# Redesigning a minibinder for PBS lyase

The target is PBS lyase from Actinomycetes.

Target sequence: MNPQELAGRPVQEQRAAGRRLSQADLGEWAVAPVPEARSAVGYAMANVLPDGDPAPWDLVHRLVNDDDWTVREAATFGVRDALIAAYPVVVPGVRAWAGSTANDREHRAFLVVARQPSRQRPDAVAELTRMLRVPLSDPAPYVRKNVPFCLRYLARTHGRLLAGHLRAWAAEPDEWLQRACFGGLTDALAEAAPEAYPGIVATLRASEFRWVRAKAATV

Starting minibinder: MNKEAKKAIKNFKEYMEDKEEYTKDEIESILFHYISLLDEFSDDEDDFKKDVKELKKILKESLE

All structures and outcomes here are computed predictions, untested by experiment.

## 1. What does Y15K/D18E do?

Y15, in the binder's first helix, rests against the target's V11, Y43 and F77 and hydrogen-bonds to Y43. D18, in the following loop, touches target Q12 and forms a salt bridge with target R15.

The mutant is predicted to bind much more weakly, and no reliable bound structure emerges. Lysine probably fits poorly because it replaces a ring with a flexible, charged chain on a largely nonpolar patch, though the longer acid at 18 may contribute. The starting design remains the parent, the base for further changes.

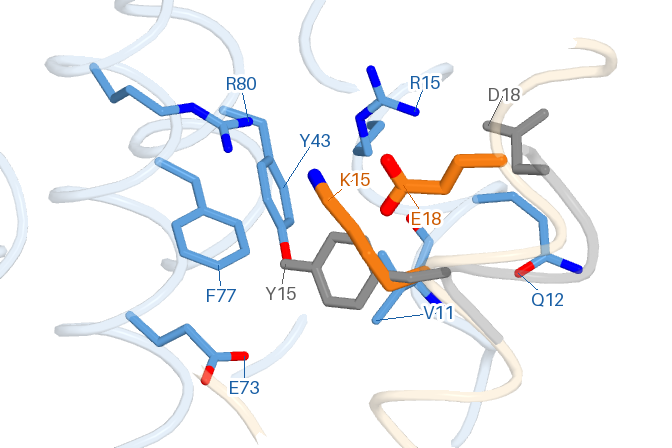
Y15K/D18E is laid onto the parent's pose, with old side chains in gray, new ones in orange and target residues, including V11, R15, Y43 and F77, in blue. Each close-up shows one of several predicted models, with close polar atoms joined by dashes; the description keeps to bonds found in a majority of the models.

## 2. How does K7R/Y15M/Y34L fare?

Along with Y15, this changes the binder's K7, which lies against target W69 and T70, and Y34 in the second helix, which hydrogen-bonds to target E73.

Predicted binding is weaker, so the parent stays. The mutant's placement is too uncertain to read contacts from. Methionine and leucine are hydrophobic but may not replace the tyrosines' broad faces and hydrogen bonds.

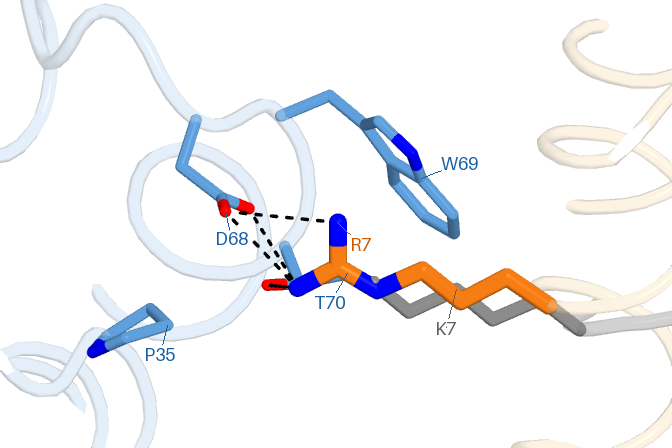
K7R is shown with target P35, D68, W69 and T70.

## 3. What happens with Y15W?

Here the only change is to the binder tyrosine that contacts target V11, Y43 and F77.

This mutant is predicted to bind more tightly and becomes the parent. W15 gives up the hydrogen bond to Y43 but keeps those neighbors and also reaches target R15. Nearby, binder Y22 gains a hydrogen bond to target Q12, while binder D18 and E21 lose their salt bridges to R15. The larger ring probably covers enough extra surface to outweigh the lost polar contacts.

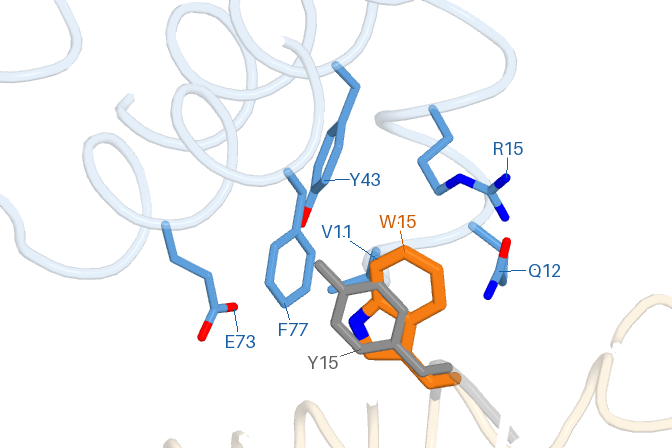
Y15W is shown among target V11, R15, Y43 and F77.

## 4. What is the effect of E4V/F32Q?

Binder E4, early in the first helix, hydrogen-bonds to target W69. F32, in the second helix, nestles against target F149, R152 and Y153.

Binding is predicted to be far weaker, and neither change is kept. With no dependable model of the complex, the cause is uncertain. Polar glutamine is plausibly a poor substitute for a ring among aromatic neighbors, and valine's side chain cannot hydrogen-bond to W69.

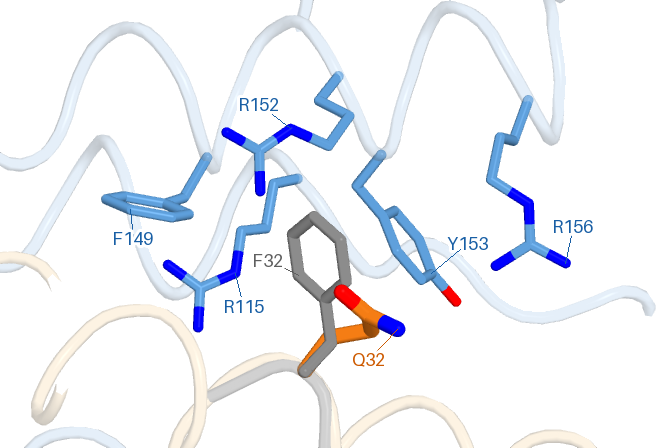
F32Q appears beside target F149, R152 and Y153.

## 5. How does Y22W/F32S compare?

The binder's loop residue Y22 hydrogen-bonds to target Q12 and R15, while F32 occupies the target patch around F149 and Y153.

The mutant is predicted to bind more weakly and is set aside. W22 finds no lasting partner, and S32 only grazes target R115 and F149. Binder E28 also loses its salt bridge to target R119, although others form elsewhere. Serine is probably too small to cover the patch, but the loop change could share the blame.

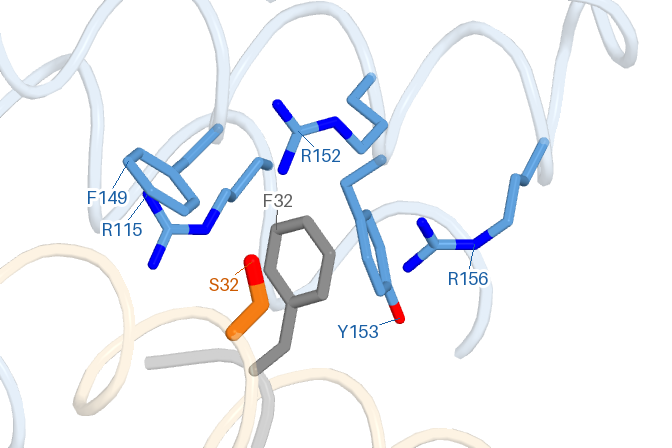
F32S is drawn with target R115, F149, R152 and Y153.

## 6. What comes of Y22V/S36K?

This replaces binder Y22, the partner of target Q12 and R15, together with S36, a small second-helix residue lying against target F149.

Much weaker binding is predicted, with no trustworthy placement, and the parent stands. Valine cannot make the tyrosine's hydrogen bonds. Lysine at 36 may also crowd the interface and bring positive charge too near target R108 and R115.

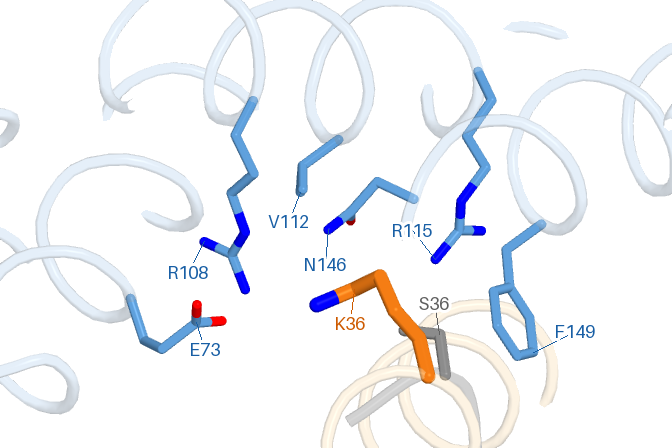
S36K is shown with target E73, R108, R115 and F149.

## 7. What does W15Y/Y22K/Y34F do?

In the parent, W15 covers target V11, R15, Y43 and F77. Binder Y22 hydrogen-bonds to target Q12 and R15, and binder Y34 to target E73.

The combination is predicted to bind more tightly, and all three changes carry forward. Y15 now touches R15 and F77, while F34 leaves E73 for F77. K22 sits near the like-charged R15, but binder D18 and E20 gain salt bridges to that arginine. The new ring contact and loop pairings may explain the gain. Since tryptophan beat tyrosine when changed alone, the reversion is an unlikely source.

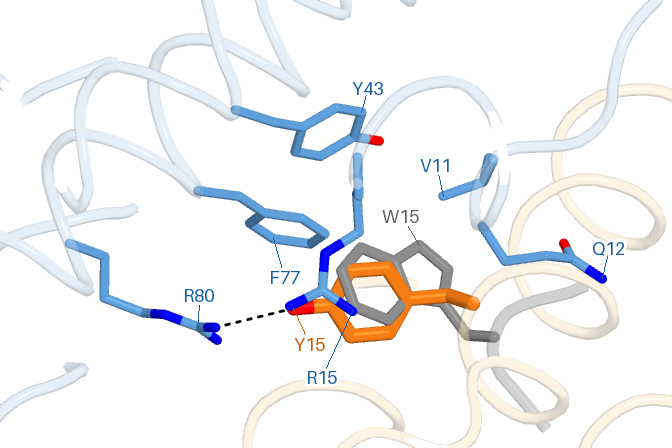
W15Y appears among target V11, R15, Y43 and F77.

## 8. How does Y15H/E28V fare?

Binder Y15 leans on target R15 and F77. E28, in the second helix, forms salt bridges with target R119 and R156 and touches Y153.

This mutant is predicted to bind far more weakly and is dropped. H15 contacts target V11, Y43 and F77 and hydrogen-bonds to Y43, much as the starting tyrosine did. V28 touches Y153 and R156 but cannot form salt bridges, and binder H33 loses its contacts with target V112 and R115. Losing the acid is a plausible cause, though the smaller ring may matter too.

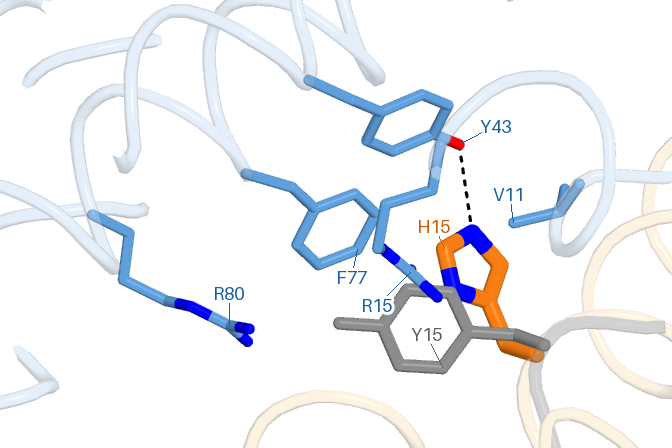
Y15H is drawn with target V11, R15, Y43 and F77.

## 9. What happens with Y15W/S29N?

The parent's Y15 contacts target R15 and F77, and its S29, in the second helix, hydrogen-bonds to target Q116.

Predicted binding tightens, making this the new parent. W15 again spans target V11, R15, Y43 and F77. N29 hydrogen-bonds to both the side chain and backbone of Q116 and to target R80, while binder F32 gains contact with target R156. Both changes may help: tryptophan did so alone earlier, and asparagine's amide reaches farther than serine's hydroxyl.

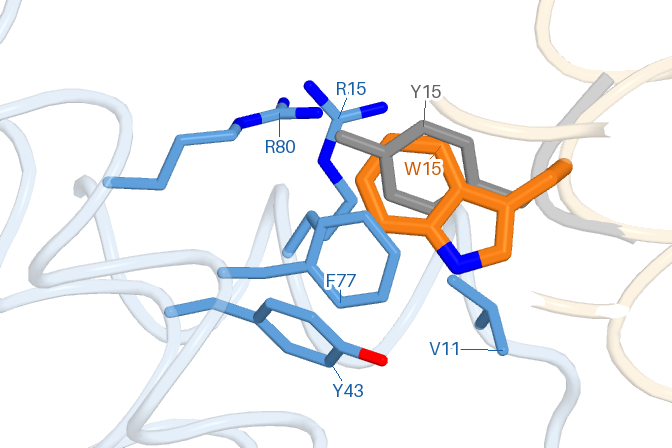
Y15W is shown beside target V11, R15, Y43, F77 and R80.

## 10. What is the effect of D39L?

Binder D39, late in the second helix, lies against target F149.

The mutant is predicted to bind much more weakly, so aspartate stays. L39 still touches F149, and that contact does not explain the drop. Elsewhere some contacts form, but binder N29 and E40 lose hydrogen bonds to target R80 and N146, respectively, and binder F34 leaves target F77. Leucine may shift how the whole helix sits.

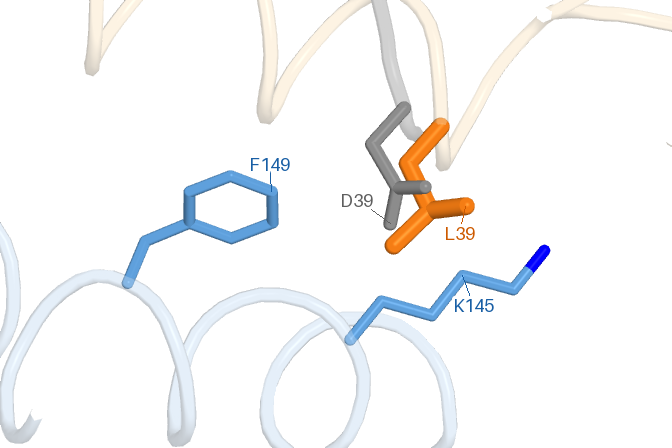
D39L appears next to target K145 and F149.

## 11. How does W15F/E20K compare?

Binder W15 spans target V11, R15, Y43 and F77, and E20, in the binder's loop, forms a salt bridge with that same arginine.

Weaker binding is predicted, and the parent is retained. F15 keeps V11 and F77 but no longer reaches R15 or Y43, and K20 has no stable target contact. Reduced ring coverage and the reversed charge could each account for the loss.

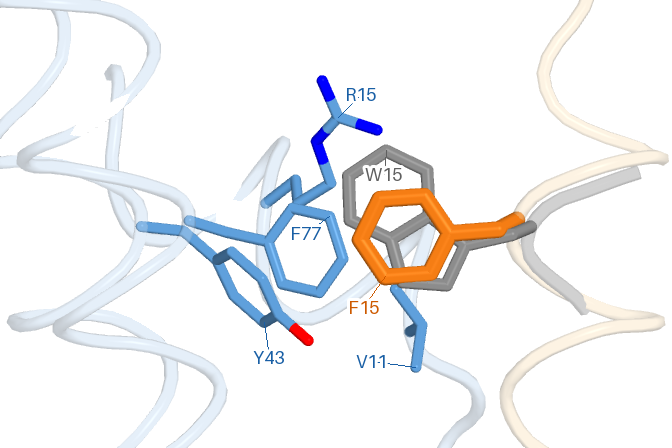
W15F is drawn among target V11, R15, Y43 and F77.

## 12. What comes of E14P/F32Y/H33F?

Binder E14, in the first helix, touches target P10 and V11 and hydrogen-bonds to the V11 backbone. Binder F32 sits among target R115, F149, R152, Y153 and R156. Its neighbor H33 hydrogen-bonds to target E73 and R115 while touching F77 and V112.

The mutant is predicted to bind far more weakly, cannot be placed with confidence and is discarded. Any of the changes could be responsible. Proline can disrupt a helix, tyrosine's hydroxyl may not fit, and phenylalanine lacks histidine's hydrogen-bonding nitrogens.

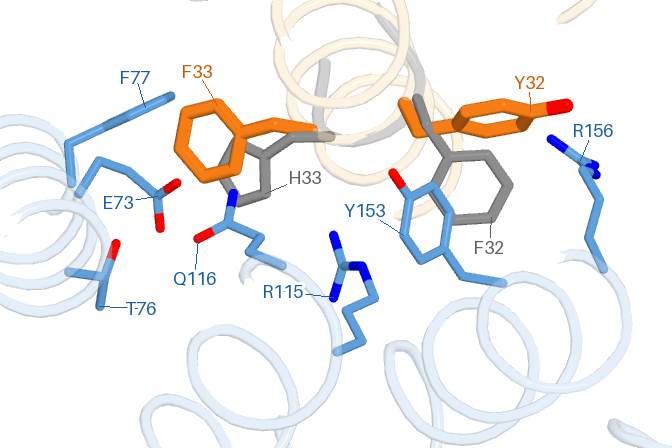
F32Y/H33F is laid onto the parent's pose near target E73, F77, R115 and Y153.

## 13. What does E20D/E26D/F41W do?

The binder's loop residue E20 pairs with target R15. In the second helix, E26 just brushes target Q120, and F41 rests on target W69.

Predicted binding is much weaker, so none of these changes survives. There is no reliable bound structure to show why. The shorter acid at 20 may struggle to reach R15, or tryptophan may be too bulky beside W69.

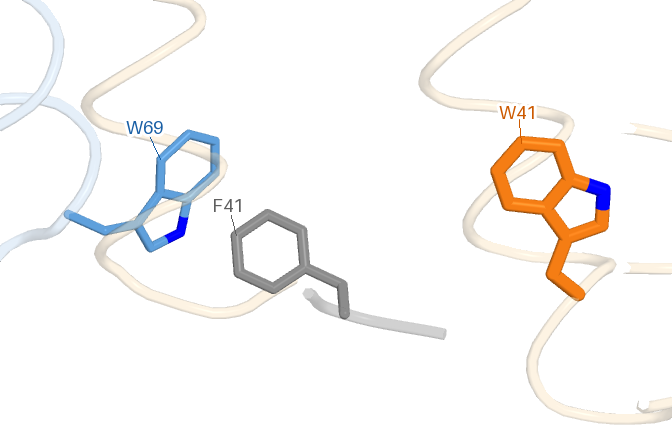
F41W is overlaid on the parent's pose beside target W69.

## 14. How does K7R/E17A/F32K fare?

In the binder's first helix, K7 contacts target W69 and T70, and E17 skims target Q12. Binder F32 fills the target's arginine-lined patch around F149 and Y153.

The mutant is predicted to bind much more weakly, leaving the parent in place. R7 gains a salt bridge to target D68 and a hydrogen bond to T70, while A17 has no persistent contact. K32 still touches F149 but puts positive charge near target R152 and R156, and binder E28 loses its bridge to target R119. Repulsion and the missing ring probably outweigh any gain at position 7.

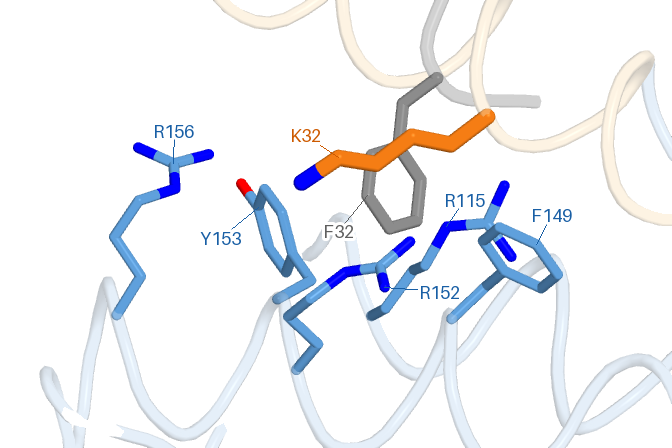
F32K is shown with target F149, R152, Y153 and R156.

## 15. What happens with E4D/S42A?

In this parent, E4 makes only glancing contact with target W69. Binder S42, just past the second helix, scarcely reaches target K145.

The mutant is predicted to bind more tightly, and both changes are kept. D4 lies against W69 and hydrogen-bonds to it, while A42 has no consistent target contact. The shorter acid may be better placed to meet the tryptophan's ring NH, though an indirect contribution from alanine cannot be excluded.

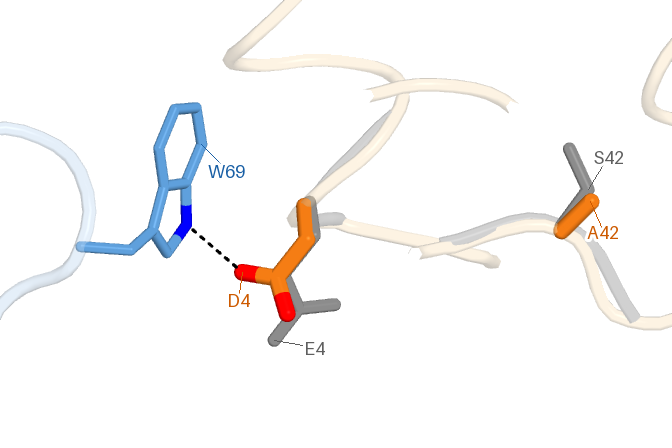
E4D/S42A is shown with target W69.

## What does this target want from a binder?

The best design is mutant 15, which carries E4D/Y15W/Y22K/S29N/Y34F/S42A and is predicted to bind far more tightly than the start.

Final sequence: MNKDAKKAIKNFKEWMEDKEEKTKDEIENILFHFISLLDEFADDEDDFKKDVKELKKILKESLE

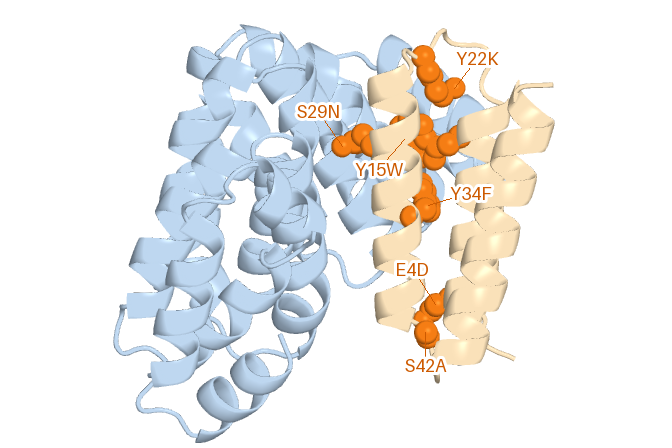
The whole final complex shows the target in pale blue, the binder in pale orange and the side chains that differ from the start as orange spheres.

The predictions favor aromatic anchors on both binder helices. At 15, tryptophan gives the broadest coverage of target V11, R15, Y43 and F77, although tyrosine is workable. At 32, phenylalanine suits the patch around target F149 and Y153. Every mutant replacing it has weaker predicted binding, though each also carries other changes. Binder F34 and F41 add ring contacts with target F77 and W69, respectively.

Around these anchors, the predictions favor acids facing the target's arginines: binder D18 and E20 at target R15, E20 also at R19, and binder E28 at target R119 and R156. They also favor compact hydrogen-bonding side chains, with binder N29 meeting target R80 and Q116, H33 meeting target E73 and R115, and D4 meeting target W69.

The clearest change to avoid is D39L, which alone greatly weakens predicted binding despite the aromatic neighbor. Evidence from combined changes also argues against lysine at binder positions 15, 20, 32 and 36, all near target arginines, and against giving up the anchor rings or the acid at 28.